# Designing a nanobody against a DUF7768 domain

A helical glutamate, close to both positive and negative binder side chains, marks this site on a DUF7768 domain-containing protein from Eubacteriales. All structures and binding effects described here come from computation, not experiment.

Target: MIYICSPYAGNTEDNTAFARQACGYAIRQGAVPLAPHLLYPQILNDSVPEEREIGIRLGLDILERCEELWICGDRMSAGMKRETAYAKARGIPVRRIPVCEIMGNQTVQELGKGIREGLETSQSHQKNVQLGM

Starting nanobody: QVQLVESGGGLVQAEGSLRLSCLVSGDLFSLYAAGWYRQAPGKQREFVARIISSGSTSYADSVRGRFTISKDNSKKTLYLQMGSLQPEDTAVYYCRLGGTIDYWGQGTQVTVSS

Predicted structure:
């Protein structure tokens, strides 16, 4: 699993869209991306200080279980600096992925093809039908 | 409650080897990120090696290729195999389990003589 480190706060719509592109890049590289800032704001209210703190702590716990942290994009928010410092103190490998590689030559259709081909290959020998209980 | 007990430290000649063990009491050992840290006199505690539940490992640059981290989930034991030891490896070595809460051992002394 690869921790996706990218901006969230501020322009959340644009930052969320960029985080999805970064996850798409990781998938095309054969990685399993995990982006807590795409998940926990849908469950926790970031405007409530206690819930924001819970979300941050859950994200760091996930980071500790990841193989690497990828700094996605060309800018570093305060949150991204904090996550990066946390990773370095725990010996979690850190890589920077520039915007040009994330946004390079990809489309939603191309990403969907890669996912379908991967699933079809891995499912070729599985039984998907459950008869009874 | 989780307790961590290190063992295997001691005095060793340069270029020698030691194996550290960390026995973990409590549940969920296999789910935690596990690691070794060290602190030399007058220095800050520093990262040495890390292993996660997938078996993926990472190492500080200063020990890469000389040290090997491993774990045995059935024995709830974390290991550090230290080879090609140098005097600068002299420190107190701590095991850590990390997650929502951090757990630390009390440490074991490793002394490498020239």
């Amino acid at each position: 699993m690869i921790y996706i480190c990218s901006p969230y706060a501020g322009n959340t719509e644009d930052n969320t869209a960029f985080a999805r592109q970064a996850c798409g890049y990781a998938i095309r590289q054969g990685a399993v991306p995990l982006a807590p800032h795409l998940l926990y704001p849908q469950i926790l209210n970031d405007s409530v200080p206690e819930e924001r703190e819970i979300g941050i702590r859950l994200g760091l716990d996930i980071l500790e279980r990841c193989e690497e942290l990828w700094i996605c994009g060309d800018r570093m928010s305060a949150g991204m600096k904090r996550e990066t410092a946390y990773a370095k103190a725990r010996g979690i490998p850190v890589r920077r992925i520039p915007v040009c590689e994330i946004m390079g030559n990809q489309t939603v259709q191309e990403l969907g093809k890669g996912i379908r081909e991967g699933l079809e290959t891995s499912q070729s020998h599985q039984k998907n039908v459950q008869l009874g209980m | 409650q989780v307790q961590l007990v290190e063992s295997g430290g001691g005095l060793v000649q340069a270029e020698g080897s030691l194996r550290l063990s960390c026995l973990v009491s409590g549940d969920l050992f296999s789910l935690y990120a596990a690691g070794w840290y060290r602190q030399a006199p007058g220095k800050q505690r520093e990262f040495v090696a890390r292993i996660i539940s997938s078996g993926s490992t990472s190492y500080a640059d200063s020990v890469r290729g000389r040290f090997t981290i491993s774990k045995d989930n059935s024995k709830k034991t974390l290991y550090l195999q230290m080879g090609s030891l140098q005097p600068e490896d002299t420190a107190v070595y701590y095991c850590r389990l990390g997650g929502t809460i951090d757990y630390w051992g009390q440490g074991t002394q490793v002394t490498v003589s020239s």

Numbering is sequential along each chain, without an antibody scheme.

That glutamate, target E64, forms a salt bridge with binder R96 in CDR3. Binder D102 pairs with target R90, and binder T100 hydrogen-bonds to target D61. In CDR2, R50 and S58 hydrogen-bond to the target's backbone.

Each variant is compared with the reference, the best design so far, initially the starting nanobody. All mutations are in the binder.

## S56R and S58T

What do arginine and threonine do in CDR2?

Prediction: The modelled interface deteriorates. R56 gains a salt bridge to target E67, which serine only grazed. T58 still rests against target P93 but loses the hydrogen bond to the G91 backbone, which may outweigh the new charge pair.

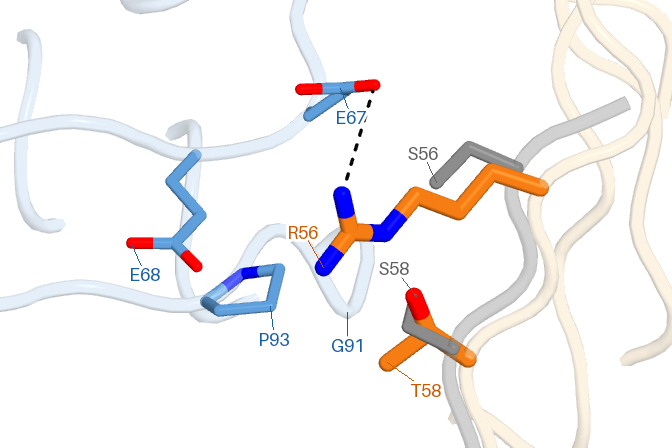
S56R and S58T near target E67, G91 and P93, with old side chains gray, new ones orange and target residues blue. These views use one predicted model apiece and draw its polar contacts as dashes; only those that persist from model to model count as bonds in the text.

## Y32G and S56L

What if CDR1 loses a ring and CDR2 gains a leucine?

Prediction: The variant comes out behind. L56 packs against target E67, and binder R50 gains a hydrogen bond to that residue's backbone. Position 32 only brushes target R65 before and after, so the contacts leave the decline unexplained.

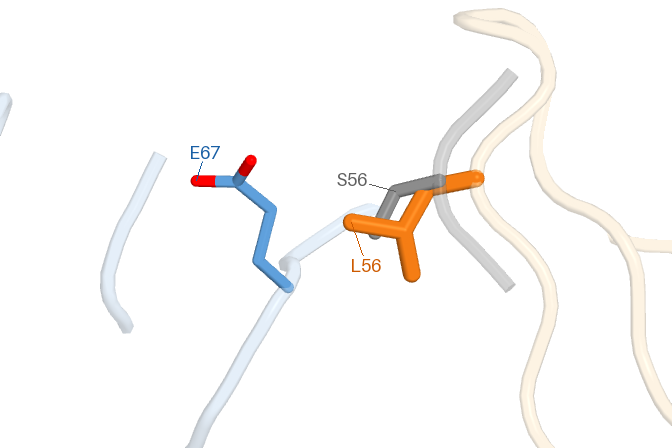
S56L beside target E67.

## S58L and G98F

Can large hydrophobic residues replace small ones in CDR2 and CDR3?

Prediction: The variant falls far behind, with no reliable pose. Leucine lacks the hydroxyl that S58 offers target G91, and phenylalanine adds bulk where glycine skimmed target E64. Either could be responsible.

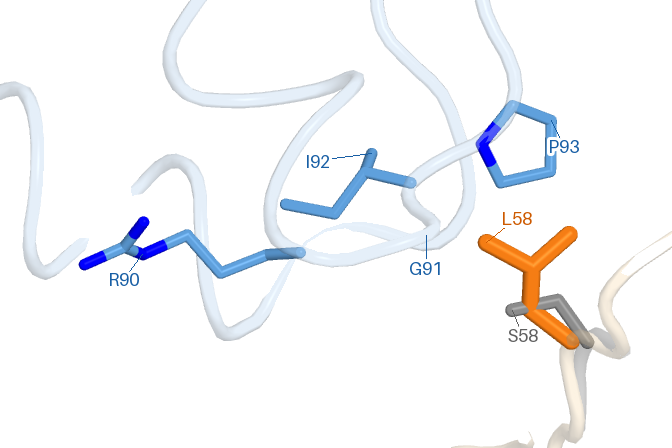
S58L, laid onto the reference pose, near target R90, G91, I92 and P93.

## G98S and G99L

What happens when these CDR3 glycines acquire side chains?

Prediction: The pair is predicted to impair binding. S98 remains marginal, while L99 trades faint contact with target D61 and E64 for packing and a backbone hydrogen bond with R65. The loop may need glycine's conformational freedom more than these additions.

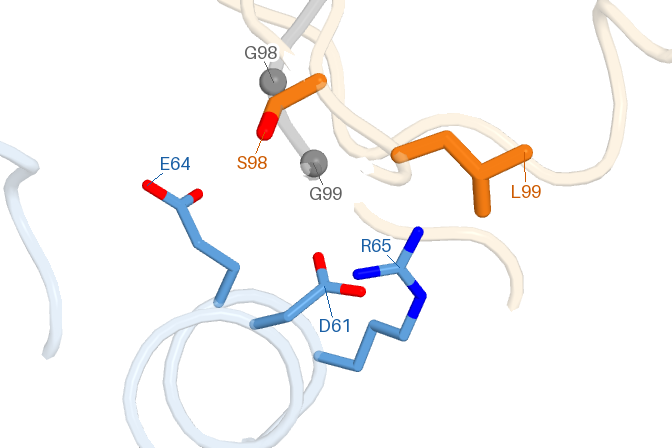
G98S and G99L near target D61, E64 and R65.

## Y32N and R96D

How does a CDR3 charge reversal fare alongside asparagine in CDR1?

Prediction: The modelled interface worsens. N32 hydrogen-bonds to target R65, which tyrosine hardly reached. D96 pairs with target R90, but the bridge from position 96 to target E64 disappears, as does binder D102's bridge to R90. The reversal seems to cost more pairing than it creates.

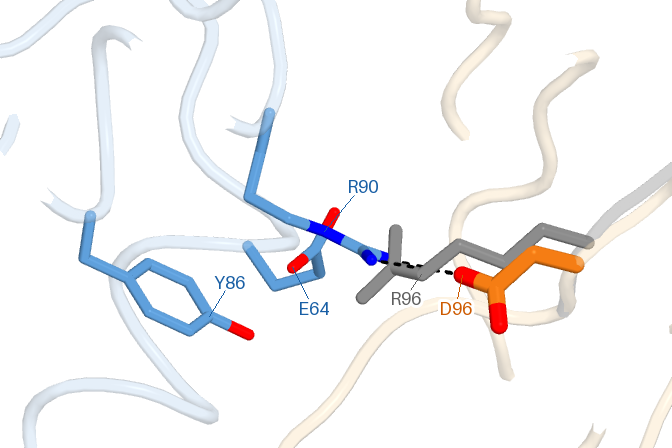
R96D among target E64, Y86 and R90.

## I52H and G99E

Do histidine in CDR2 and glutamate in CDR3 suit the site?

Prediction: The variant trails by a wide margin, and its placement is uncertain. I52 had packed against target E67, while G99 lay near target D61 and E64. A new acid there could be repelled, though histidine may also contribute.

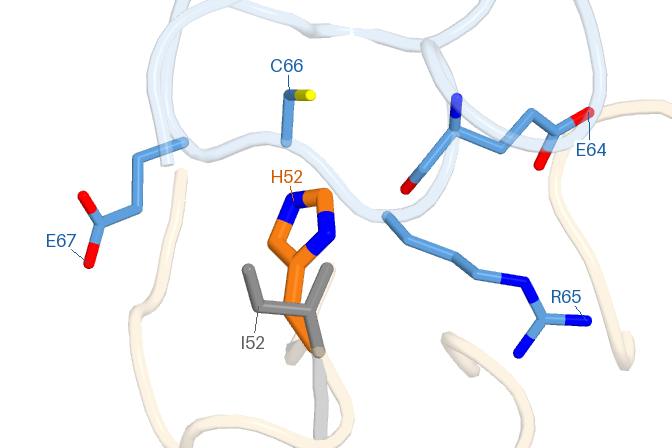
I52H, laid onto the reference pose, near target E64, R65, C66 and E67.

## L31S and A33S

What follows from placing serines in CDR1?

Prediction: The variant comes out ahead and becomes the reference. Position 31 loses its backbone hydrogen bond to target R65, and position 33 still only grazes target E64. Small polar residues may suit this charged surface, but no new contact accounts for the gain.

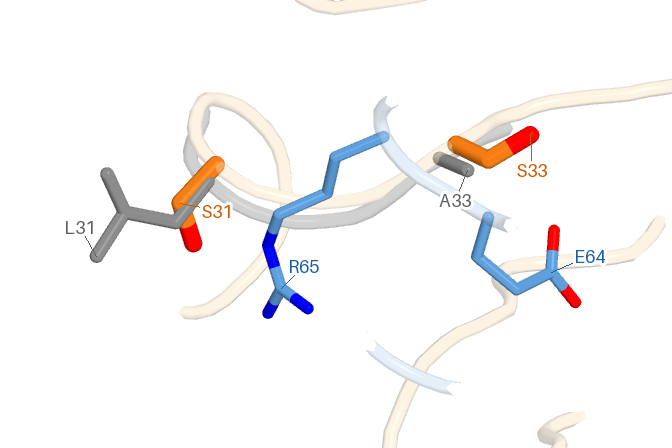
L31S and A33S near target E64 and R65.

## I52L and D102S

What if CDR2 takes leucine while CDR3 gives up an acid?

Prediction: The modelled interface deteriorates. L52 extends its packing from target E67 to R65, and binder T100 settles against target D61 and Y86. However, S102 cannot maintain the salt bridge to target R90, a plausible cause of the decline.

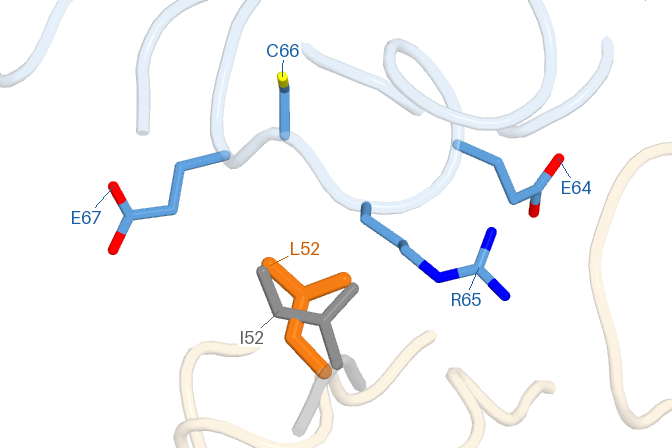
I52L beside target E64, R65, C66 and E67.

## S31L and T100P

How does restoring leucine in CDR1 combine with proline in CDR3?

Prediction: These mutations are predicted to impair binding severely. L31 recovers its backbone hydrogen bond to target R65. P100 touches target D61 but, lacking a hydroxyl and a backbone NH, loses threonine's hydrogen bonds to it, which probably matters.

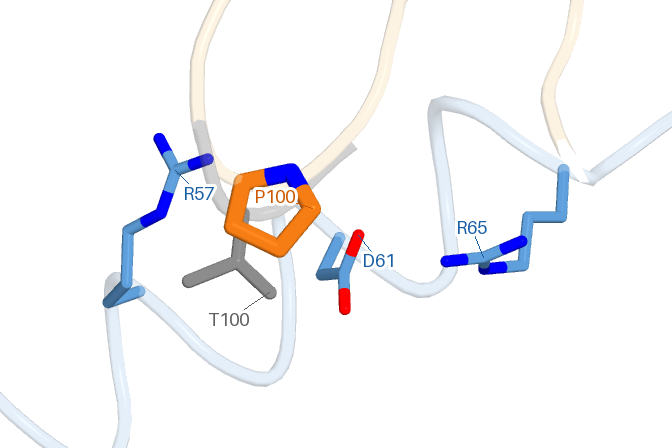
T100P near target R57, D61 and R65.

## S58R and T100V

Can arginine and valine stand in for hydroxyl-bearing residues?

Prediction: The variant comes out far behind, without a dependable pose. Valine matches threonine's shape but offers target D61 no side-chain hydrogen bond. Arginine is much longer than the serine that fitted beside target G91 and P93. Their effects cannot be separated.

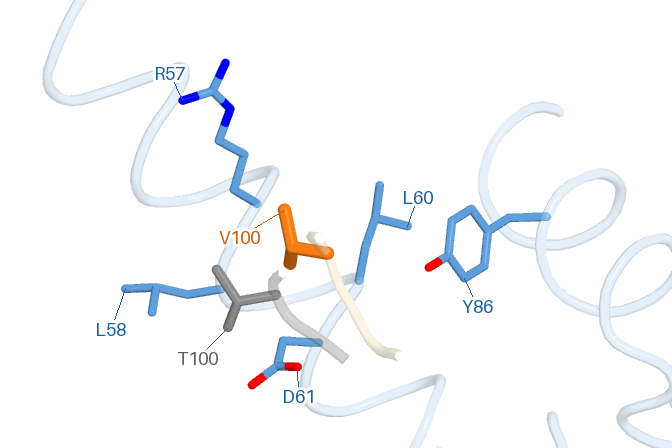
T100V near target R57, D61 and Y86.

## S31E and D102E

What do glutamates contribute in CDR1 and CDR3?

Prediction: The modelled interface improves, making this the reference. E31, like serine, only skims target R65. The longer E102 keeps the salt bridge to target R90 without aspartate's close approach to E64, possibly easing repulsion. Binder T100 gains packing against target D61 and Y86, plus a backbone hydrogen bond to Y86. In this model, binder S33 also hydrogen-bonds to target E64.

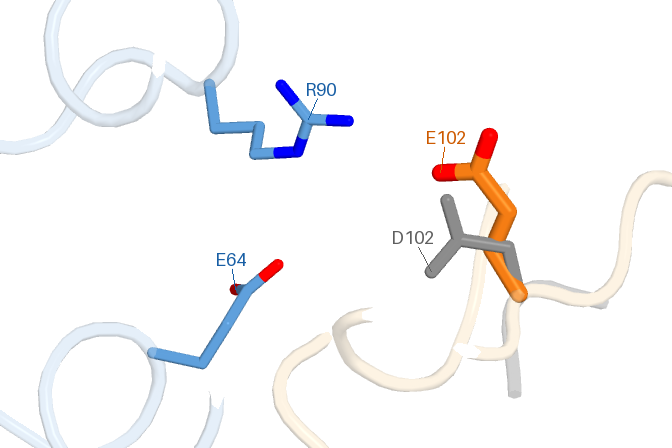
D102E near target E64 and R90.

## S54D and R96K

Is lysine a substitute for arginine when CDR2 also gains an acid?

Prediction: The variant drops far behind, and no pose can be trusted. Lysine keeps the charge but lacks the flat guanidinium of R96, which paired with target E64 and lay against R90. D54 could also be repelled by target E67, which serine grazed.

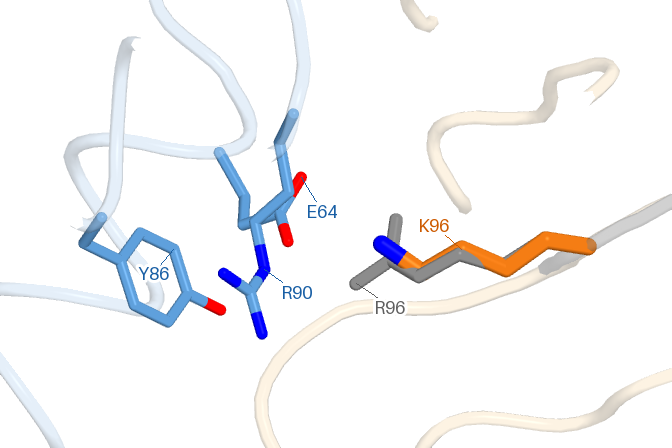
R96K, laid onto the reference pose, near target E64, Y86 and R90.

## E31R and S33F

How do arginine and phenylalanine fit into CDR1?

Prediction: The modelled interface deteriorates sharply. R31 remains peripheral, near like-charged target R65. F33 packs against target E64 and R65 but loses serine's hydrogen bond to E64. Although binder R50 gains a bond to the target's E67 backbone, CDR3 loses backbone hydrogen bonds to target D61 and Y86, suggesting that the added bulk displaces it.

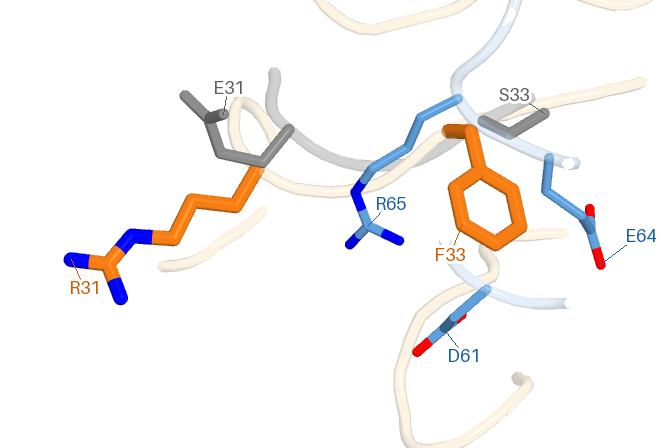
E31R and S33F near target D61, E64 and R65.

## R96H and T100W

What happens with aromatic rings in CDR3?

Prediction: A large loss of binding is predicted. H96 scarcely reaches target E64 or R90, so the salt bridge is gone. W100 lies against target R57 and L58 and keeps a backbone hydrogen bond to D61, but threonine's side-chain bond is lost, along with the loop's bonds to target Y86.

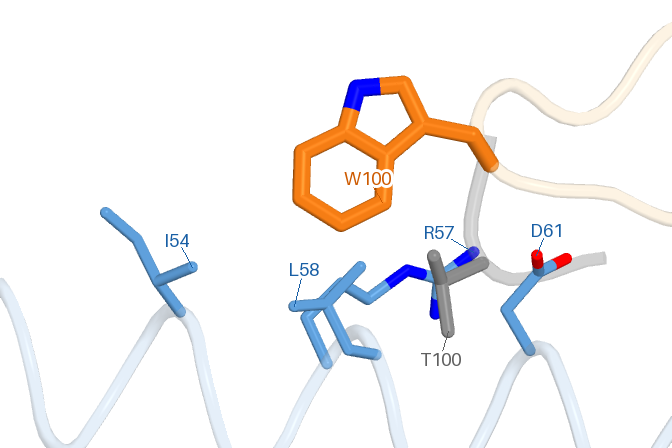
T100W near target I54, R57, L58 and D61, with the old binder laid onto the new pose.

## S33Q and T100Y

Can larger polar residues do the work of smaller ones?

Prediction: The variant comes out behind. Q33 leaves target E64 to pack against R65. Y100 makes a backbone hydrogen bond to target R57 in place of threonine's network with D61 and Y86, and binder G99 also releases Y86. Polarity alone appears insufficient.

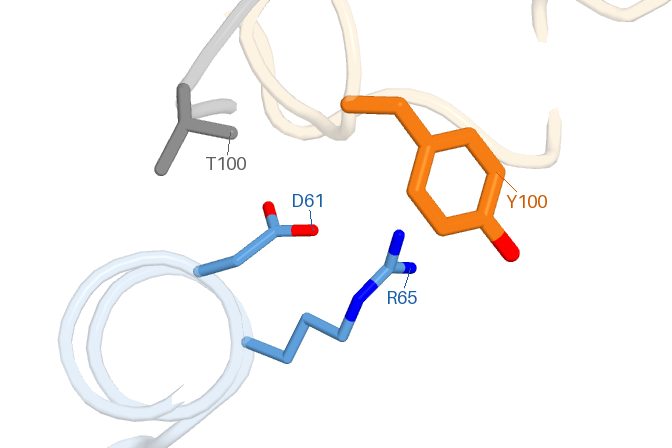
T100Y near target D61 and R65, with the old binder laid onto the new pose.

## S33T and R50K

How are conservative swaps in CDR1 and CDR2 tolerated?

Prediction: The variant lags far behind, with its position unresolved. R50 had hydrogen-bonded to the backbone of target E64 and C66 while packing against I92, a span lysine may not reproduce. Threonine's extra methyl could also disturb the bond from position 33 to target E64.

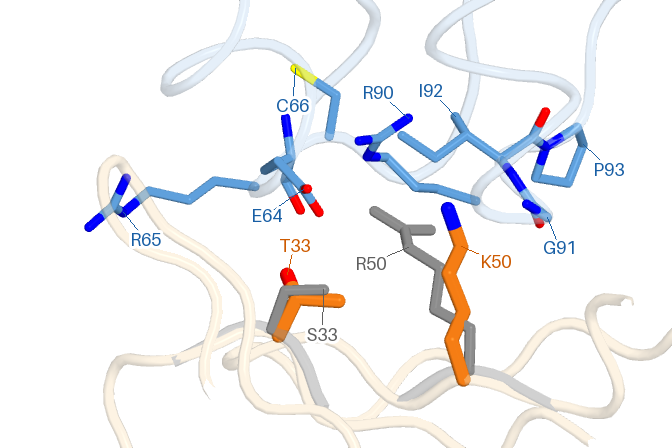
S33T and R50K, laid onto the reference pose, near target E64, C66 and I92.

## The resulting design

The best design overall comes from the S31E and D102E variant and differs from the start by L31E, A33S and D102E. It is far ahead of the start in the prediction, with a confidently modelled interface.

Final nanobody: QVQLVESGGGLVQAEGSLRLSCLVSGDLFSEYSAGWYRQAPGKQREFVARIISSGSTSYADSVRGRFTISKDNSKKTLYLQMGSLQPEDTAVYYCRLGGTIEYWGQGTQVTVSS

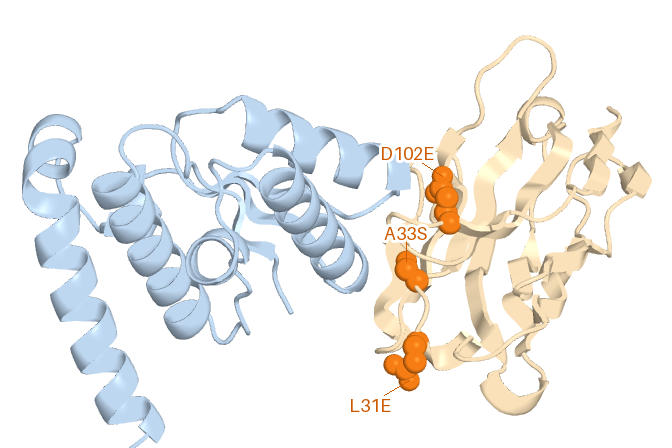
The final complex, with the target pale blue, the binder pale orange and side chains that differ from the start as orange spheres.

## What this target wants

Because mutations came in pairs, individual preferences remain inferences. The predictions favor arginine at binder position 96 and glutamate at 102, pairing with target E64 and R90 respectively. At 100 they favor threonine, which hydrogen-bonds to target D61 while fitting among R57, L60 and Y86, with glycines preceding it.

Elsewhere in the binder, they favor a small S33 for bonding to target E64, R50 and S58 for gripping the target's backbone, and F47 and I52 for packing against target R90 and E67 respectively. Position 31 makes little contact and accommodates serine or glutamate.

They argue against bulk at 33, 58 and 98 to 100, lysine in place of the interface arginines, and trading established hydrogen bonds or salt bridges for extra packing.